A phenylalanine on a helix of the target, the small subunit of a methanogen homoaconitase, offers its ring to a binder. Around it lie aliphatic side chains, with arginines and acidic residues elsewhere in the site. The binder is a nanobody (VHH) of 117 residues.

Target sequence: MDQIIRGRVWKFGDHIDTDVIIPGKYLRTTDMKVFAAHAMEGIDPDFSSNVRQGDIIVAGENFGCGSSREQAPLALKHAGISCVVARSFARIFFRNAINVGLPIIEADIECAQGDVCNIDLQQGKVRCGDKDYPGTKLPGFLLEILTDGGLVAHRKKLNTN

Starting nanobody: EVQLVESGGGLVQTGGSLRLSCTASGSSISEYLLGWYRQVPGTQYELVAGINHLDDTLYEDSVKGRFTISRDNAKNTLYLQMNSLKPEDTGMYYCAGFDFESFTESWGQGTQVTVSS

Structure prediction before any mutation:
């Protein structure tokens, strides 16, 4: 594993719940384009139209709290988010992110909207501007699953690569 | 903490089959993310197959169609059915598990699989 994730930051606060990430009214479909088009709609209605492939989310405590929704990390992944950096993740969101192949890292970093960060998941490090921040290393087992695109991609009709 | 013990390795001819077992003790693995790894001598470890708590599975391309990962929560056991074995499948096979509740990773000590020509 030698992948460095580089992306533009979307900055959010604490307790970004799954209804914020993907509102419940969109959960009746299996269309990934619908999830992507409405990602983060609960807090930033322009997110899906302005996000670029490879962008990074930086958030505070308890990202992904609320009800368990595989659609939440799927919405972020298919909108083009390459990694979520948060001070902490809700346990259920963490599991779902690994399962769908959305990279995540726990780190406490200082950055602004639009900053560019580099993330080394293997070493558990985040660099924003000229500052380096330690993050929690993912165990190698989880990192391998993320590299393979997650587990949900093999389930029935959901083949997202 | 969970303890993982592999069994079922051995010597087999090309085209043969083996079934690996990984029995867990100490905790239930029903909510774990589980997998089989292998190491061919002189190489890095590679993930062979993975299975989550919902029985979604992932396979390395070279084993798709030949290997099947499964588990039996009642027996607290993970399996790898290996069919149509090839010499390049030779290696040390490890069972691994990750518990999202405690954020801990556990590994077995490995079982040797040798496939002769």
């Amino acid at each position: 594993m030698d992948q460095i994730i580089r992306g533009r930051v979307w900055k959010f606060g604490d307790h970004i719940d799954t209804d914020v990430i993907i509102p419940g009214k969109y959960l009746r479909t299996t269309d990934m384009k619908v999830f992507a088009a409405h990602a983060m709609e609960g807090i930033d209605p322009d997110f899906s139209s302005n996000v670029r492939q490879g962008d990074i989310i930086v958030a505070g405590e308890n990202f992904g709290c609320g009800s368990s929704r595989e659609q939440a990390p799927l919405a972020l992944k298919h909108a083009g988010i390459s990694c979520v950096v948060a001070r902490s993740f809700a346990r259920i969101f963490f599991r779902n992110a690994i399962n769908v192949g959305l990279p995540i890292i726990e780190a406490d970093i200082e950055c602004a909207q639009g900053d560019v960060c580099n993330i080394d998941l293997q070493q558990g490090k985040v660099r924003c501007g000229d500052k380096d921040y330690p993050g929690t290393k993912l165990p190698g087992f989880l990192l391998e699953i993320l590299t393979d695109g997650g587990l949900v991609a093999h389930r029935k009709k959901l083949n997202t690569n | 903490e969970v303890q993982l013990v592999e069994s079922g390795g051995g010597l087999v001819q090309t085209g043969g089959s083996l079934r690996l077992s990984c029995t867990a003790s100490g905790s239930s693995i029903s909510e774990y993310l589980l997998g089989w790894y292998r190491q061919v001598p002189g190489t890095q470890y590679e993930l062979v197959a993975g299975i989550n708590h919902l029985d979604d599975t992932l396979y390395e391309d070279s084993v798709k169609g030949r290997f099947t990962i499964s588990r039996d929560n009642a027996k607290n056991t993970l399996y790898l059915q290996m069919n149509s074995l090839k010499p390049e499948d030779t290696g040390m096979y490890y069972c691994a598990g990750f518990d999202f509740e405690s954020f801990t990773e556990s590994w077995g000590q490995g079982t040797q699989v040798t496939v002769s020509s």

Numbering runs sequentially along each chain and follows no antibody scheme. Every structure here is a model, and every verdict on binding is a prediction computed from the modelled interface, with nothing measured.

That phenylalanine is the target's F141, and at the start the nanobody's L33, Y37, L47 and F98 lie against it. All mutations are in the nanobody. Each design is built on and compared with the current lead, initially the starting sequence.

Problem: What does T57Y do in CDR2?

Solution: It is predicted to be neutral. The threonine only grazes the target's L151 and H154. The tyrosine rests against H154, but the nanobody's L58 loses its own contact with that histidine, so the gain may simply be offset. The current lead stays.

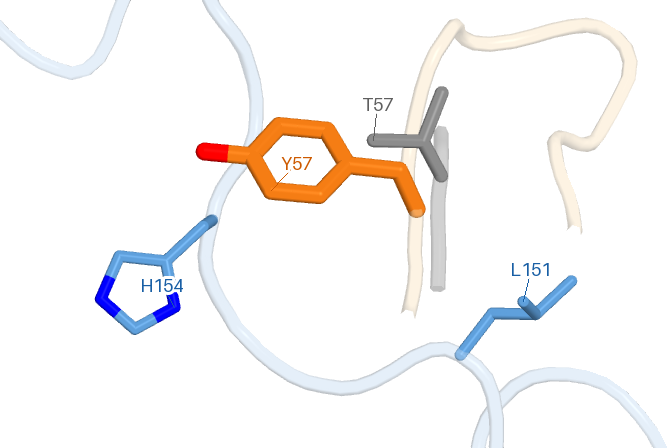
T57Y beside the target's L151 and H154, with the old side chain gray, the new one orange and target residues blue. Here and below, any dashes link polar atoms that lie close in one sampled model; some don't hold up in repeat predictions, and the text doesn't count them.

Problem: How does L58F, one position along, compare?

Solution: Predicted affinity falls, and the mutation is dropped. The leucine sits against the target's D148, L151 and H154, while the phenylalanine design yields no reliable pose. A rigid ring may fit this spot less well than a branched chain.

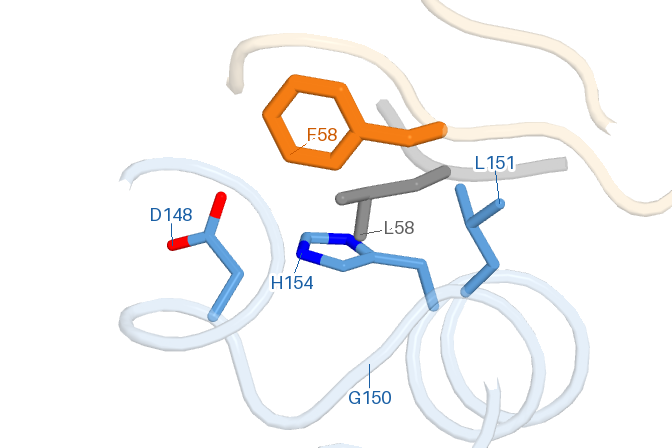
L58F with the target's D148, L151 and H154.

Problem: What follows from N52M in CDR2?

Solution: It is predicted to be strongly deleterious and is not kept. The asparagine hydrogen-bonds to the target's N99 and leans on L151. The methionine design cannot be placed with confidence, but this longer side chain lacks the amide, which suggests that the polar pairing matters.

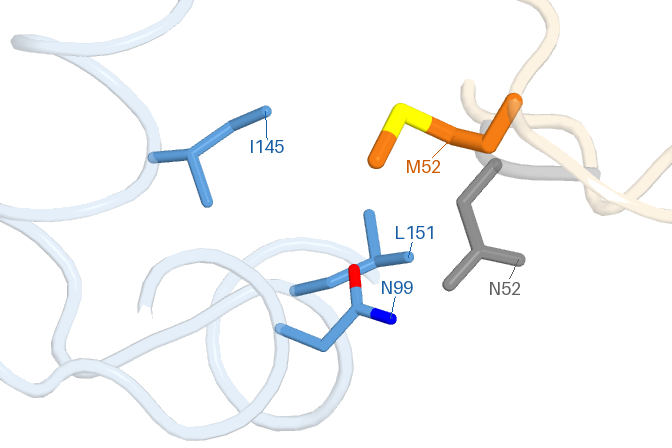
N52M with the target's N99, I145 and L151.

Problem: How does F98W fare in CDR3?

Solution: It is expected to hurt, so the phenylalanine stays. That ring nestles among the target's P139, F141 and L142. Tryptophan is also aromatic but may be too bulky for this nonpolar patch, though its pose is too uncertain to show a clash.

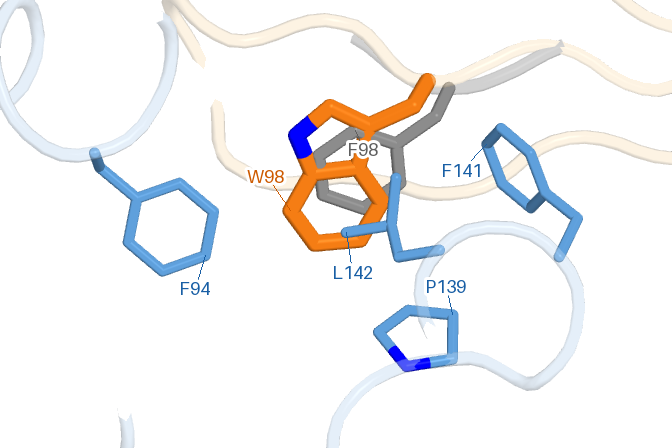
F98W with the target's P139, F141 and L142.

Problem: And F98V at the same position?

Solution: Predicted affinity is much lower, and valine is also discarded. No dependable pose emerges, but so short a side chain probably cannot span the target's P139, F141 and L142. With both larger and smaller replacements falling behind, the patch seems to suit phenylalanine's size and shape.

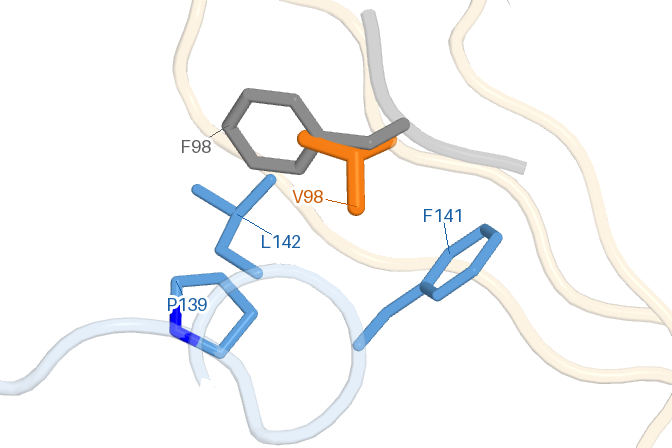
F98V with the target's P139, F141 and L142.

Problem: What is the effect of E31W in CDR1?

Solution: Predicted affinity drops, leaving the current lead in place. The glutamate forms a salt bridge with the target's R95. Tryptophan can stack on arginine, but the model settles on no pose, and losing the charge pair is a plausible cause.

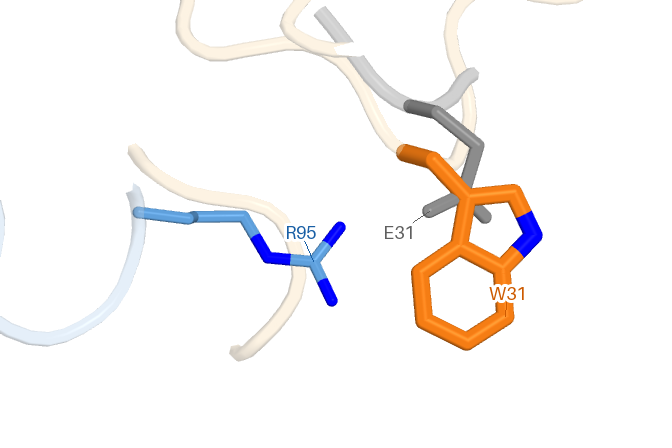
E31W with the target's R95.

Problem: What happens with E105R in CDR3?

Solution: The mutation is expected to hurt badly and is set aside. The glutamate touches the target's P139 and hydrogen-bonds to the backbone of F141, where a helix begins. Helix starts generally favor negative charge, so arginine may be unwelcome, although its placement is unresolved.

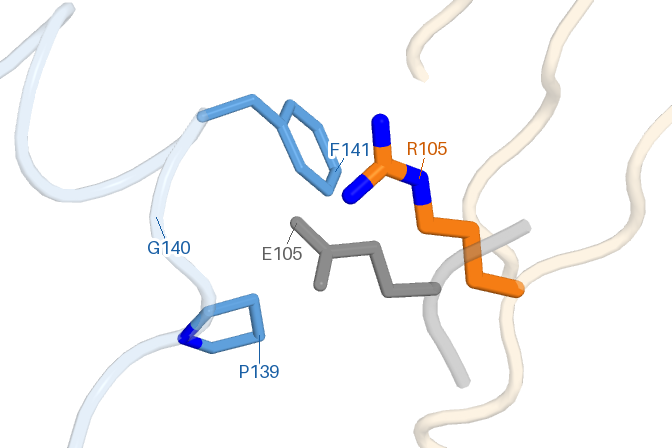
E105R with the target's P139, G140 and F141.

Problem: What does L54K change in CDR2?

Solution: Predicted affinity is about the same, and the lead is unchanged. The leucine hardly reaches the target's E70 and R155. Lysine forms a salt bridge with E70 but also nears the positive R155, and the two effects may cancel. Elsewhere, the nanobody's E101 trades packing on the target's R91 for a backbone hydrogen bond, and its E105 slips off the target's P139.

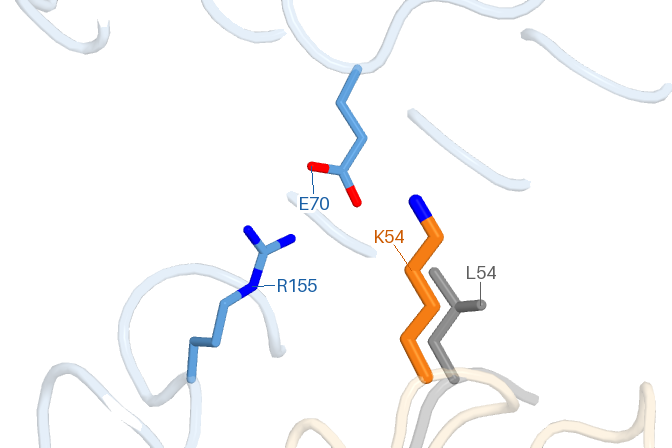
L54K with the target's E70 and R155.

Problem: How does L54I compare?

Solution: It is predicted to be neutral and is not adopted. Where leucine skims the target's E70 and R155, isoleucine skims only R155, so little is at stake. The nanobody's E101 makes the same trade at the target's R91 as in the lysine design.

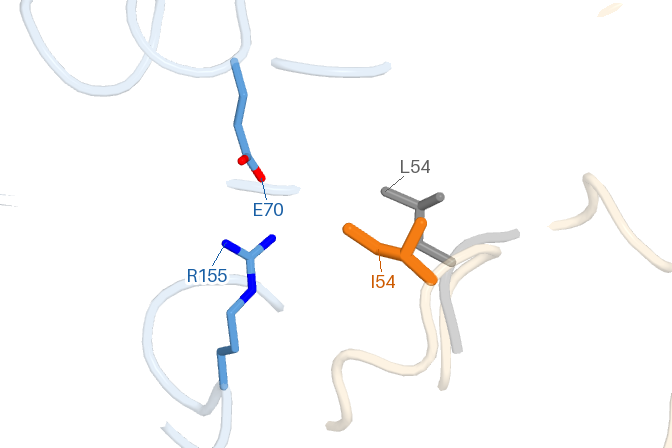
L54I with the target's E70 and R155.

Problem: What comes of L58D in CDR2?

Solution: It is predicted to be deleterious, so leucine remains. No trustworthy pose is found. Aspartate would remove nonpolar surface from the target's L151 and H154 and bring negative charge near D148, and either could account for the result.

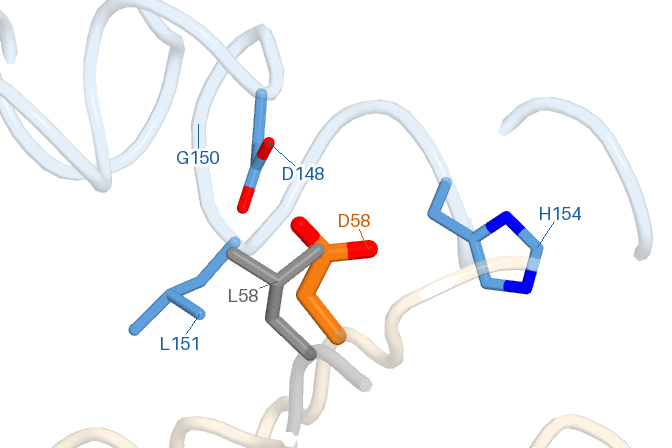
L58D with the target's D148, L151 and H154.

Problem: What does E101L do in CDR3?

Solution: Predicted affinity holds roughly steady, and the lead stands. The glutamate lies along the target's R91 and forms a salt bridge with it, whereas leucine makes no lasting contact. The nanobody's L47 newly meets the target's I145. Either that compensates, or the salt bridge contributes little, as is common for charge pairs exposed to water.

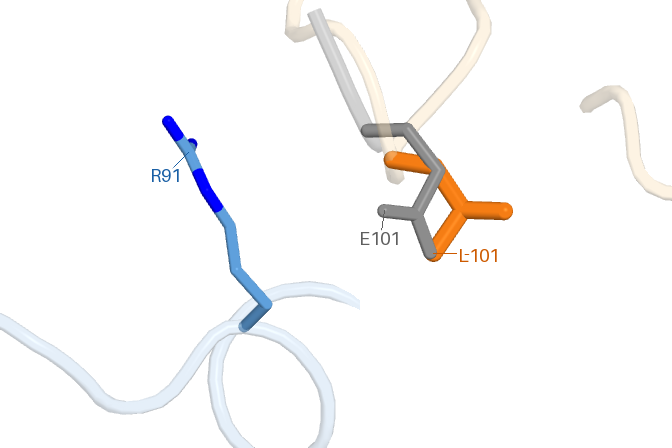
E101L with the target's R91.

Problem: Where does L54V leave the design?

Solution: It is expected neither to help nor to hurt, and is not carried forward. Valine gives up leucine's faint contact with the target's E70 and just brushes R155. The similar results for lysine, isoleucine and valine suggest a tolerant position at the rim.

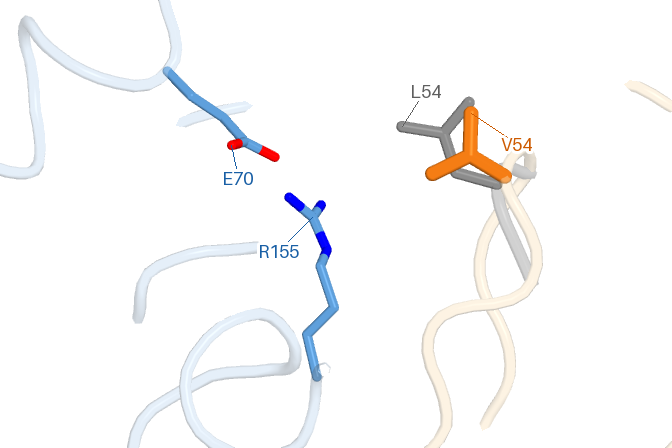
L54V with the target's E70 and R155.

Problem: What is the effect of A96R at the base of CDR3?

Solution: Predicted affinity rises sharply, and this design becomes the current lead. Alanine scarcely reaches the target's F141, while arginine lies against it. Its long chain and flat, charged tip suit an aromatic ring, so better coverage or a cation–π interaction may explain the gain. The nanobody's F98 gives up its contact with F141, and its E101 exchanges packing on the target's R91 for a backbone hydrogen bond.

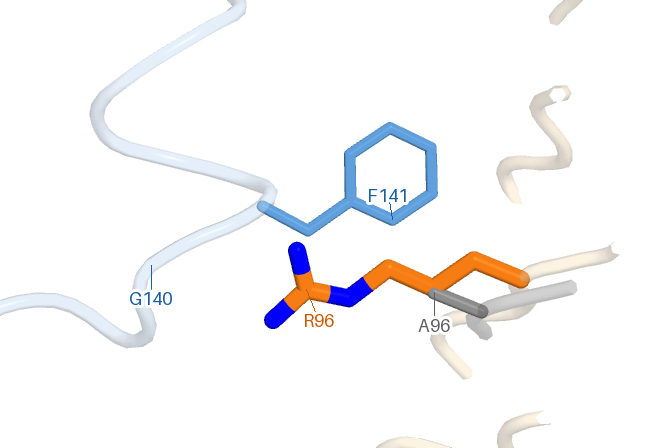
A96R with the target's G140 and F141.

Problem: With R96 in place, how does L58W fare?

Solution: Predicted affinity is far lower, and the mutation is dropped. In the current lead, the leucine rests on the target's D148 and L151. Tryptophan, like phenylalanine and aspartate before it, gives no convincing pose. The position seems to need a side chain that is both nonpolar and moderate in size.

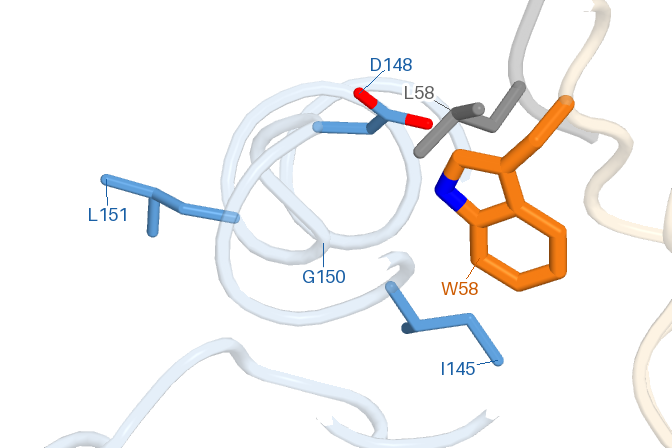
L58W with the target's I145, D148 and L151.

Problem: What follows from D56L in CDR2?

Solution: It is predicted to be strongly deleterious and is not kept. The aspartate lies against the target's L151 and R155 and forms a salt bridge with R155, despite the like charge of E70 nearby. Leucine touches L151, V152 and A153, but that nonpolar contact apparently cannot replace the charge pair. The nanobody's F100 also leaves the target's I98, and its E101 loses the backbone hydrogen bond to the target's R91.

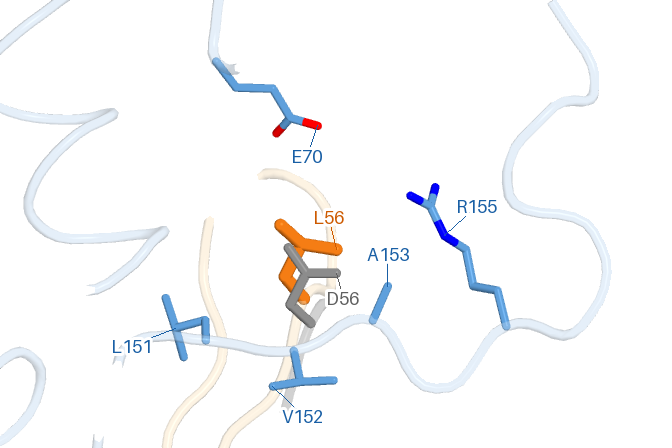
D56L with the target's E70, L151, V152, A153 and R155.

Problem: What happens with H53K in CDR2?

Solution: Predicted affinity falls steeply, so histidine stays. Its ring rests on the target's R95, whereas lysine puts a positive charge beside that arginine, and repulsion probably contributes. The nanobody's D56 also shifts its packing from the target's R155 to V152 and A153. An added contact between the nanobody's L47 and the target's F141 does not make up the difference.

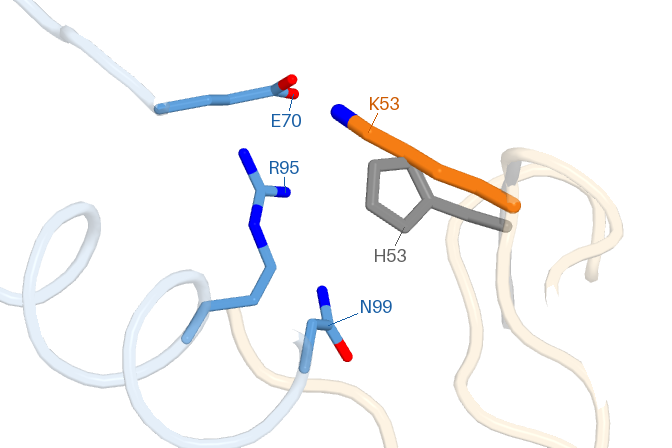
H53K with the target's E70, R95 and N99.

Problem: What does G50P do at the start of CDR2?

Solution: It is predicted to be beneficial and joins A96R in the current lead. Glycine, with no side chain, only just reaches the target's L151. Proline sets its ring against F141 and I145, probably filling a nonpolar gap, and the nanobody's L47 also gains contact with F141. The nanobody's E105 loses its hydrogen bond to the F141 backbone, so that bond alone seems unlikely to explain the E105R result.

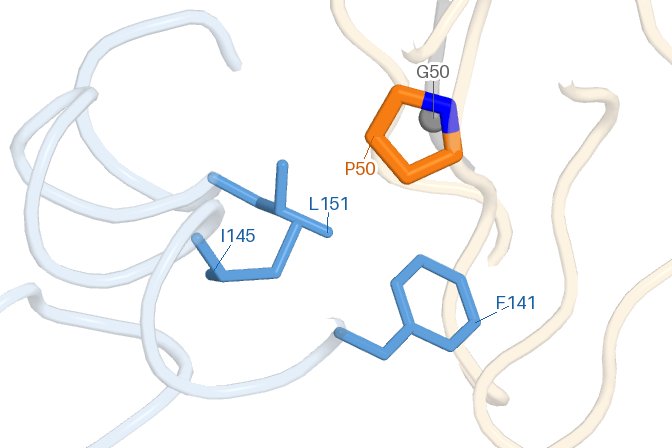
G50P with the target's F141, I145 and L151.

Problem: On this lead, how does H53F compare?

Solution: It is expected to hurt and is not retained. Phenylalanine rests on the target's R95 just as histidine does, and the nanobody's E105 regains its hydrogen bond to the backbone of the target's F141. These contacts do not explain the decline. Since lysine also fares worse, histidine's small, polar, largely uncharged ring may be what suits this spot.

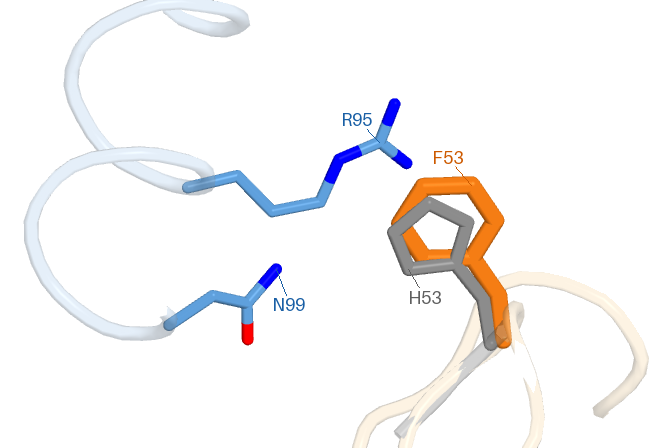
H53F with the target's R95 and N99.

The best design overall carries A96R and G50P. Its predicted affinity is much higher than that of the starting nanobody, and its interface is modelled with confidence.

Final nanobody: EVQLVESGGGLVQTGGSLRLSCTASGSSISEYLLGWYRQVPGTQYELVAPINHLDDTLYEDSVKGRFTISRDNAKNTLYLQMNSLKPEDTGMYYCRGFDFESFTESWGQGTQVTVSS

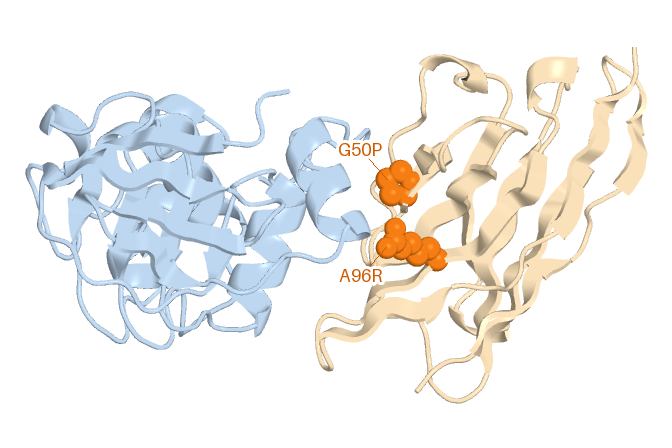
The whole final complex, with the target pale blue, the nanobody pale orange and the side chains that differ from the start as orange spheres.

Above all, the predictions favor covering the target's F141. Both retained mutations replace a tiny residue with one that reaches this ring, so that the nanobody's R96 and P50 join its L33, Y37 and L47 there. They also favor a phenylalanine at nanobody position 98, against the target's P139 and L142, and a leucine at 58, against D148 and L151. The nanobody's F100 and F103 extend the nonpolar contact to the target's F94, though neither is varied here.

Around this core, the models prefer matched polar partners: the nanobody's N52 for the target's N99, its D56 for R155, its E31 and H53 for R95, and its E105 near the helix start by P139. Nanobody positions 54, 57 and 101 tolerate the changes tried without a predicted gain. The predictions argue against resizing the side chain at 98, placing a ring or an acid at 58, swapping the polar residues at 31, 52, 53 and 56 for hydrophobic ones, and putting positive charge at 53 or 105.